Reading the interface between a nanobody and a bacterial Fido domain protein

The starting design is a nanobody that rests all three of its CDR loops against a largely helical patch of a bacterial Fido domain-containing protein. Every structure and outcome here comes from comparing computed predictions, and none is measured.

Target sequence: MMRYLTVEEVILIHEYVLQLYGGVPGIRSIALLESAVHRPVTSFGGSDLYLSVFDKSASLIHAIIKNHPFVDGNKRTAIVSGIVFLRMNKYKLVVSEKRLIKLALDIADSEISLDDLSEFLKSYSVFK

Starting nanobody: QVQLVESGGGSAQPGGSLRLSCAVSGSSIFVLLMGWFRQAPGKQRELVARIKIADGDPNYADSVKGRFTISRDNGWNTVYLQSNSLKPEDSAVYYCNVKIFGSTSASSYKYWGQGTQVTVSS

The two are predicted to dock like this:
Amino acid sequence: MMRYLTVEEVILIHEYVLQLYGGVPGIRSIALLESAVHRPVTSFGGSDLYLSVFDKSASLIHAIIKNHPFVDGNKRTAIVSGIVFLRMNKYKLVVSEKRLIKLALDIADSEISLDDLSEFLKSYSVFK
Amino acid sequence: QVQLVESGGGSAQPGGSLRLSCAVSGSSIFVLLMGWFRQAPGKQRELVARIKIADGDPNYADSVKGRFTISRDNGWNTVYLQSNSLKPEDSAVYYCNVKIFGSTSASSYKYWGQGTQVTVSS
């Protein structure tokens, strides 16, 4: 059974990210945050738009970065949220933190497709 | 920067076999897809085989299905092409190619090796 993050859990992740890396606190838009957090369960015609755990994690990461719901820390919050989502669903992303920050910057530059992000997550995750 | 090192080319008789290798190196890269292309004189470069890092799901050109096998070394960024039942029409320069995560969409298959010649006598 697939487990999903709640809006409250992502807010806690954001607070954690700010404690570790600094930044200005605050939520720029609650509506954009809710939209991003619920992206993995988006459906059309009774079918989920994102099927695999990796598609769902990619959609969450991408949506937080693109929607920019926080004042600061959106990129790091997105990455950590994606990692936590995978872990809740028995996958460990085996990539160093330093490399993950570069990933977030590439997504923010709008040059990476959701399909490529999902393939990356699948390629570098192990089942636990 | 990304470096690709191809090896294993050479001469073969019809019906023979060759095993091509490609090693990928570079700092801070995430390889998603590795493949082999070939180019005969006067022809355009064509896909031969490719394989995804994630699940190892191979894809082949129709002209080589059943004769060529692509594989990769888990834990190493190395891809192999086992080329069996070789025919004169398989003669070409074979190129290794990789798709790197974080590349622009216009730069898919951005990185190419220098190529290795395969020659099958007629």

Residues are numbered sequentially along each chain, without an antibody scheme. In CDR1, Phe30 lies against the target's Val95, Arg99, Phe120 and Tyr124, and Leu32 against its Asp116, Glu119 and Phe120. The backbones of binder Ile29 and Val31 hydrogen-bond to target Arg99 and Tyr124, respectively. In CDR2, Ile53 and Ala54 touch target Ser123, while Asp55 forms a salt bridge with target Lys122. In CDR3, Lys99 pairs with target Asp116, and Phe101 sits among the target's Leu103, Ile112, Asp116, Leu117 and Phe120. Each step mutates the best design so far, called the parent.

1. F30I with D55I is predicted to impair binding severely, and the parent stays. Isoleucine is hydrophobic but cannot reproduce the broad ring that binder Phe30 offers target Phe120 and Tyr124, and at position 55 it removes the charge that pairs with target Lys122. The variant cannot be placed reliably on the target, and either mutation could be responsible.

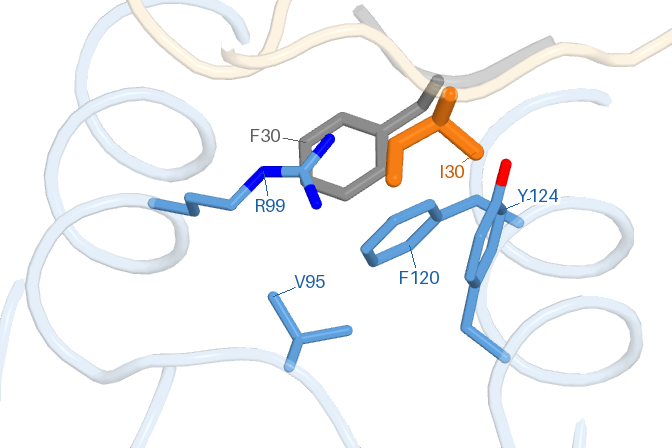
F30I, overlaid on the parent's pose, with the old side chain in gray, the new one in orange, and target Val95, Arg99, Phe120 and Tyr124 in blue. Only one of the repeated predictions is pictured each time, with dashes for its possible hydrogen bonds; the text goes by what most predictions agree on, which may be fewer bonds.

2. With S107R and S108T, the modelled interface improves, and both are carried forward. Neither CDR3 serine has a steady contact, whereas Thr108 rests against target Asp116 and hydrogen-bonds to it through backbone and side chain. Binder Arg107 only grazes target Glu111, Ser113 and Asp116. The nanobody also shifts: its Lys99 changes salt-bridge partner from target Asp116 to Glu119, its Leu32 trades target Phe120 for Tyr124, and its Asp55 lets go of target Lys122. Threonine's branched side chain may hold the hydroxyl in place for the carboxylate, though the two mutations cannot be credited separately.

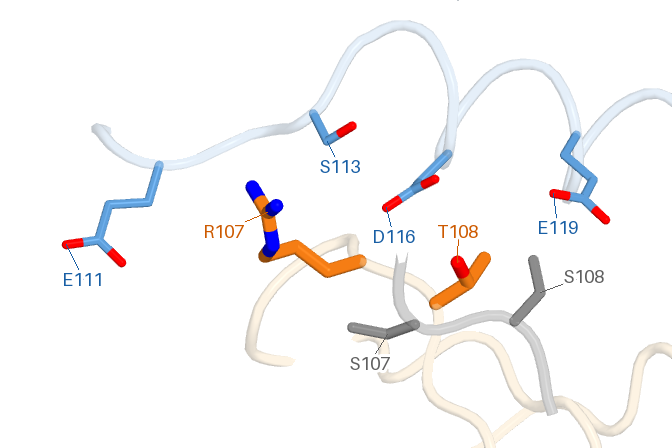
S108T and S107R beside target Glu111, Ser113, Asp116 and Glu119, with the old binder overlaid on the new pose.

3. The variant carrying S28E and F30V ranks far lower and is dropped. In the parent, Ser28 hydrogen-bonds to target Asp106, so glutamate would replace a donor with a like charge. Valine, meanwhile, is much smaller than binder Phe30. Repulsion and lost packing are both plausible, but there is no dependable pose in which to check them.

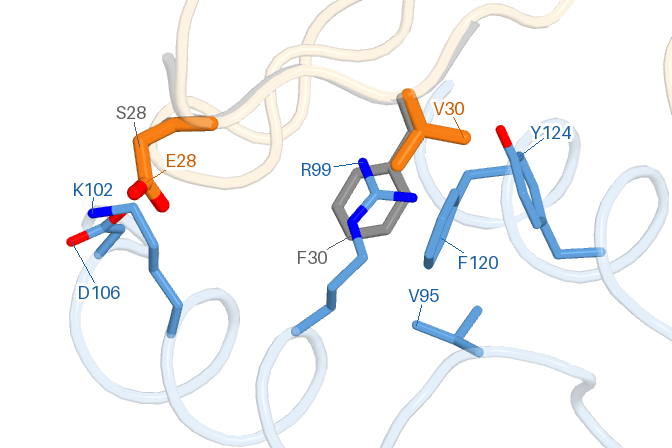
F30V and S28E on the parent's pose, with target Val95, Arg99, Lys102, Asp106, Phe120 and Tyr124.

4. T104R plus R107Y is expected to give a much weaker binder, so the parent stands. The backbone hydrogen bond between binder Thr104 and target Ala108 disappears, and neither new residue finds a lasting partner. The pose shifts, restoring the starting salt bridges but breaking the backbone bond from binder Thr108 to target Asp116. The pair appears to unseat CDR3, although this step alone cannot say which mutation does so.

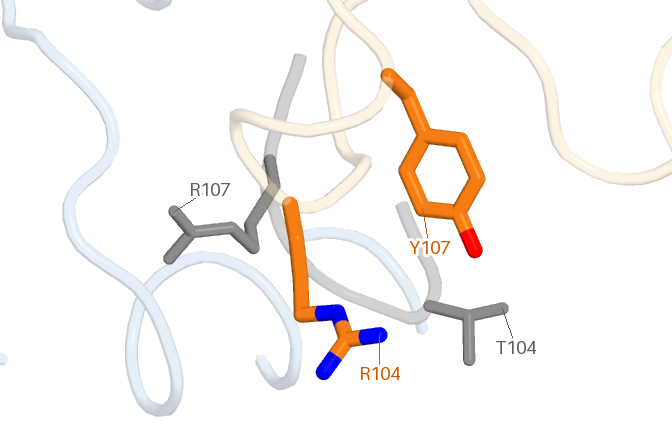
T104R and R107Y, with the old binder overlaid on the new pose and no target residue near enough to draw.

5. A54V is predicted to improve binding greatly and joins the parent. Alanine at this CDR2 position touches target Ser123, while valine lies against target Tyr124. Binder Ile53 gives up its own contact with that tyrosine, and binder Leu32 regains target Phe120. Because the mutation comes alone, the gain belongs to it, probably because the added methyl groups give the aromatic ring a better nonpolar surface to meet.

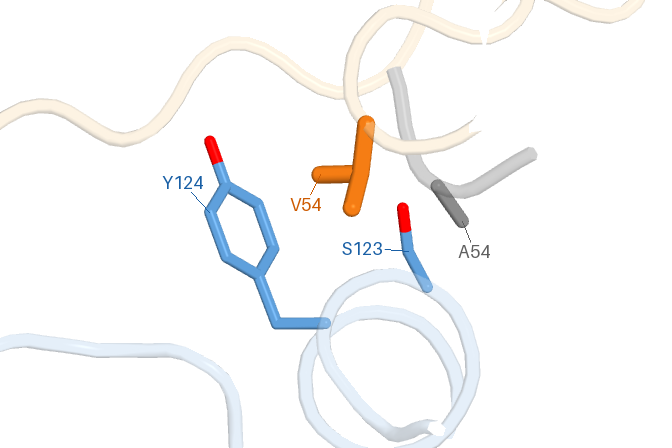
A54V with target Ser123 and Tyr124.

6. Combining D55K and T104R gives a design that ranks higher and becomes the parent. Binder Asp55 has no steady partner by now, but the longer, positive lysine donates hydrogen bonds to the backbone of target Lys122 and Ser125. Binder Arg104 keeps the backbone bond to target Ala108 and adds packing against Asp106. Elsewhere, framework Trp76 meets target Val94, binder Ser103 meets target Asp106, and binder Arg107 forms a salt bridge with target Glu111. The credit cannot be divided, but arginine is evidently acceptable at 104, which casts suspicion on Tyr107, or that particular pairing, in step 4.

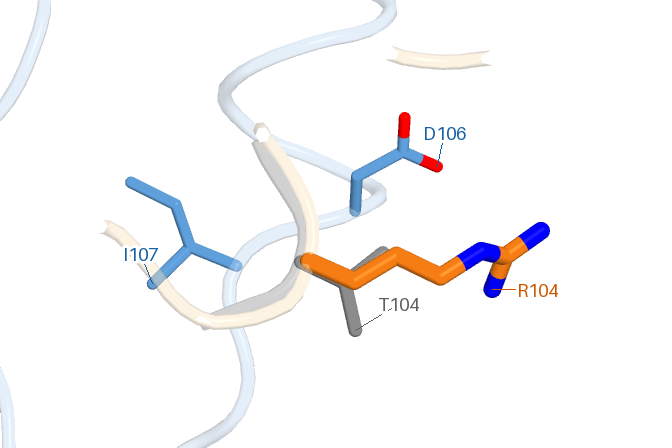
T104R with target Asp106 and Ile107.

7. R107M leaves predicted binding about the same and is not adopted. Arginine makes a salt bridge with target Glu111, hydrogen-bonds to its backbone and touches Ser113, whereas methionine simply leans on Glu111. The charge pair therefore seems to add little, perhaps because water competes for it. New contacts from binder Ser103 to target Leu103 and Asp106 may also compensate.

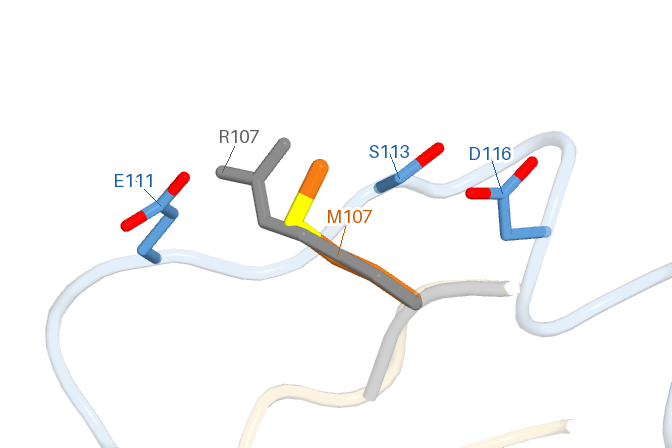
R107M with target Glu111, Ser113 and Asp116.

8. After V31P and L33V, the design ranks level with the parent, which is retained. Proline preserves the backbone hydrogen bond from position 31 to target Tyr124. Since proline has no amide hydrogen, that bond presumably uses its carbonyl oxygen. Binder position 33 makes no consistent target contact as either leucine or valine. The salt bridge from binder Arg107 to target Glu111 is lost, again without evident cost.

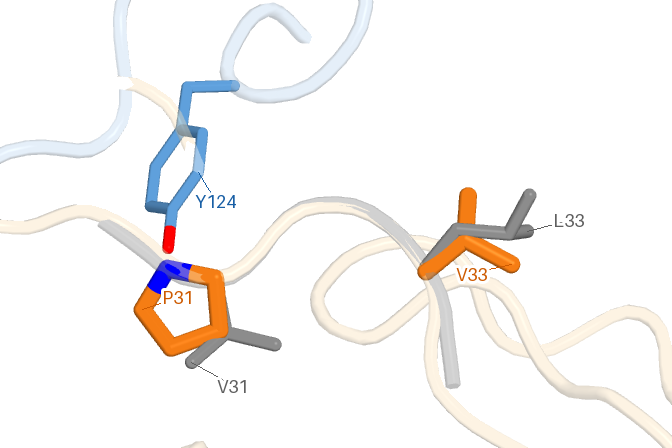
V31P and L33V with target Tyr124.

9. Pairing V31P with K55Q makes no appreciable difference to the ranking, and neither is kept. Binder Pro31 again holds its bond to target Tyr124. Binder Gln55 reaches the backbone of target Lys122 and Ser125 as lysine does, and also engages Ser123. A neutral amide can donate hydrogen bonds too, suggesting that reach and donor groups matter more here than positive charge.

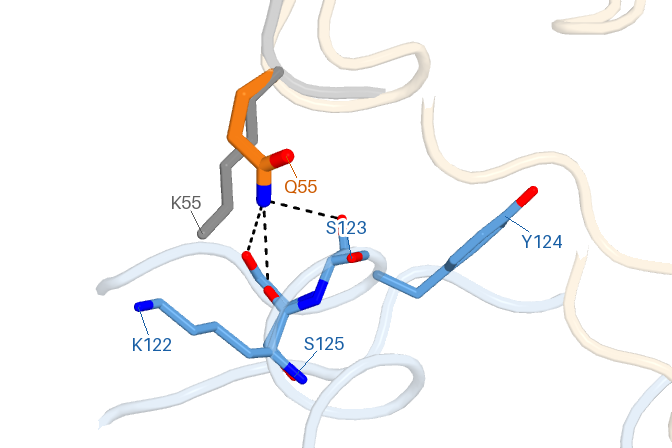
K55Q with target Lys122, Ser123, Tyr124 and Ser125.

10. T108I is expected to bind about as well as the parent, so threonine remains. Isoleucine loses the side-chain hydrogen bond to target Asp116 but keeps the backbone one. It also packs against target Glu119, while binder Leu32 and Lys99 cease to do so. The hydroxyl looks dispensable, and the backbone bond and branched shape that both residues offer may be what counts.

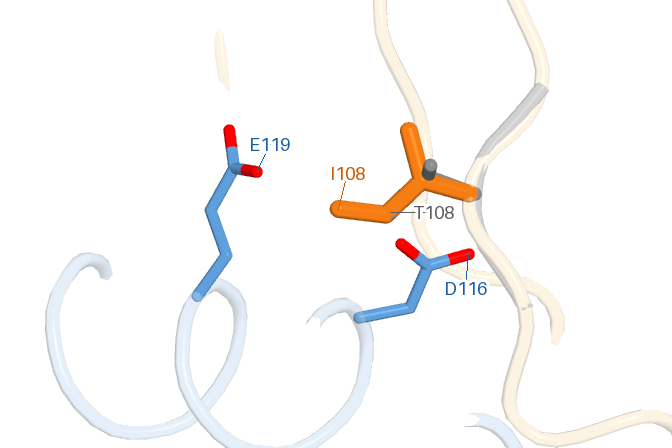
T108I with target Asp116 and Glu119.

11. S28D together with F30I makes the nanobody far less likely to bind, by the model, and the pair is discarded. No trustworthy pose emerges. As in step 3, an acid replaces the serine that bonds to target Asp106, and an aliphatic side chain replaces the ring of binder Phe30. The same two explanations apply and remain entangled.

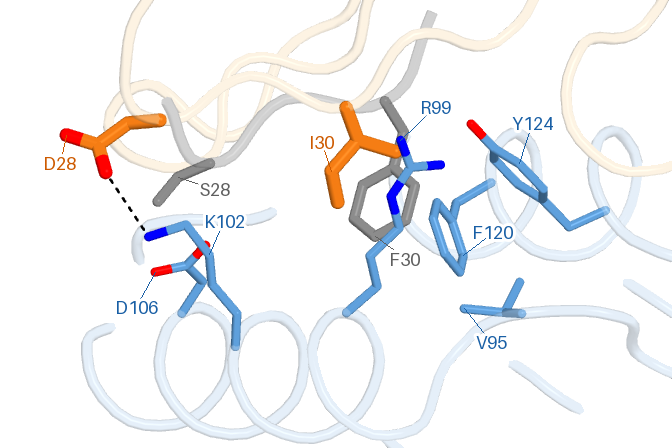
F30I and S28D on the parent's pose, with target Val95, Arg99, Lys102, Asp106, Phe120 and Tyr124.

12. With R107K, the modelled interface is neither better nor worse, and the parent is unchanged. Although lysine is still positive, it only rests against target Glu111, without arginine's salt bridge or hydrogen bond. Arginine, methionine and lysine are all long and flexible, which may suit this position better than a rigid tyrosine ring.

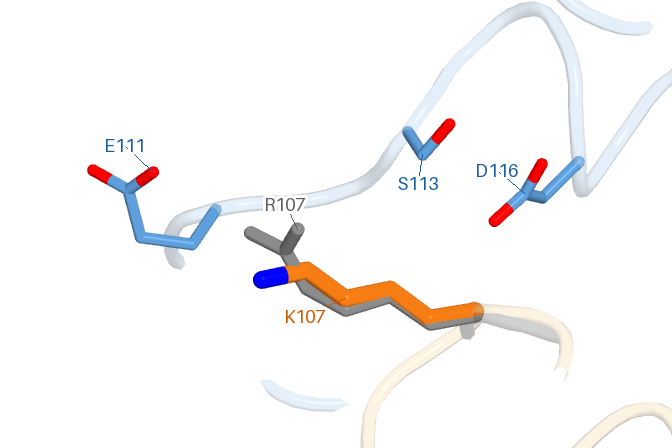
R107K with target Glu111, Ser113 and Asp116.

13. Under F30V and L32I, the modelled interface deteriorates sharply, and both are set aside. In the parent, Phe30 and Leu32 each press on target Phe120 and Tyr124. Both replacements branch close to the backbone and may cover those rings poorly, but the variant has no reliable placement to confirm this.

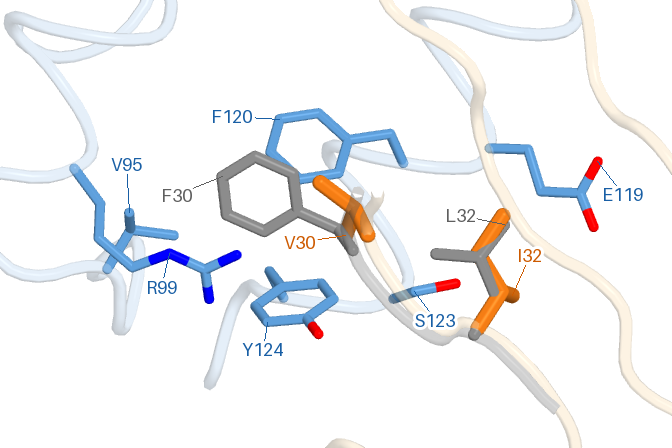
F30V and L32I on the parent's pose, with target Val95, Arg99, Glu119, Phe120, Ser123 and Tyr124.

14. F30H alone is expected to yield a far weaker binder and is rejected. Histidine keeps a flat ring, yet the prediction no longer settles on a convincing pose. Being smaller and more polar, it probably suits the surface of target Val95, Phe120 and Tyr124 badly. This isolates binder position 30 and suggests that losing phenylalanine could by itself account for steps 1, 3, 11 and 13.

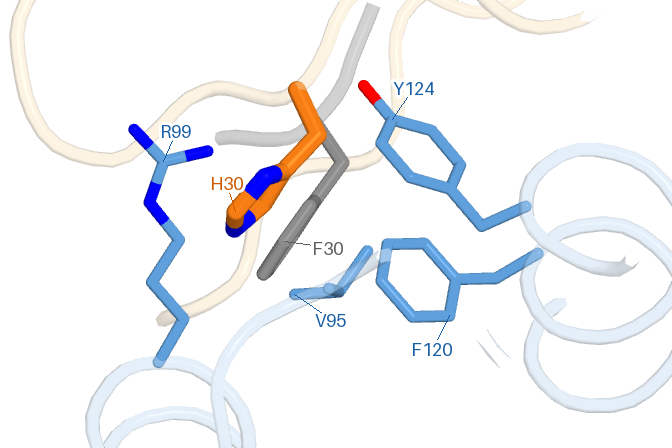
F30H with target Val95, Arg99, Phe120 and Tyr124.

15. V31I with L32Y ranks far below the parent and is not carried forward. Its position on the target is uncertain. Binder residue 31 acts through its backbone and tolerates proline, so the likelier cause is tyrosine crowding the space that leucine fills against target Glu119, Phe120 and Tyr124. Neither mutation is tested alone, however.

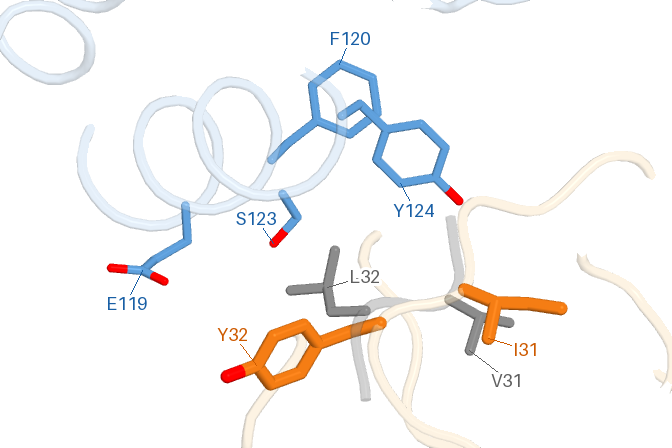
L32Y and V31I on the parent's pose, with target Glu119, Phe120, Ser123 and Tyr124.

The best design is the one from step 6, carrying A54V, D55K, T104R, S107R and S108T. It ranks far above the start, and its interface is predicted with confidence.

Final nanobody: QVQLVESGGGSAQPGGSLRLSCAVSGSSIFVLLMGWFRQAPGKQRELVARIKIVKGDPNYADSVKGRFTISRDNGWNTVYLQSNSLKPEDSAVYYCNVKIFGSRSARTYKYWGQGTQVTVSS

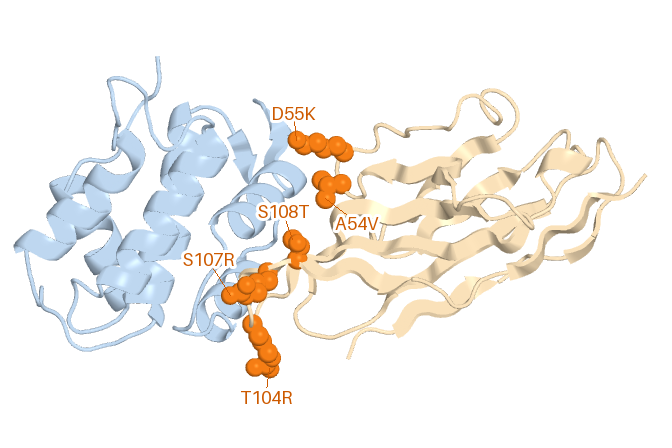
The final complex, with the target in pale blue, the binder in pale orange and the side chains that differ from the start as orange spheres.

Above all, the predictions favor a close hydrophobic fit around target Phe120 and Tyr124. The binder supplies it with phenylalanine at 30, leucine at 32 and valine at 54, supported by Phe101 and Trp76, which are never varied. The evidence is firmest for positions 30 and 54, where single mutations have large effects.

Around that core, the favored designs have a long hydrogen-bond donor at binder position 55, lysine or glutamine, and CDR3 backbone bonds from 104 to target Ala108 and from 108 to target Asp116. Threonine or isoleucine serves at binder position 108, arginine, lysine or methionine at 107, and valine or proline at 31.

The clearest thing to avoid is a smaller or more polar replacement for binder Phe30. Acids at 28, isoleucine or tyrosine at 32, and tyrosine at 107 also deserve caution, though each is seen only alongside another mutation.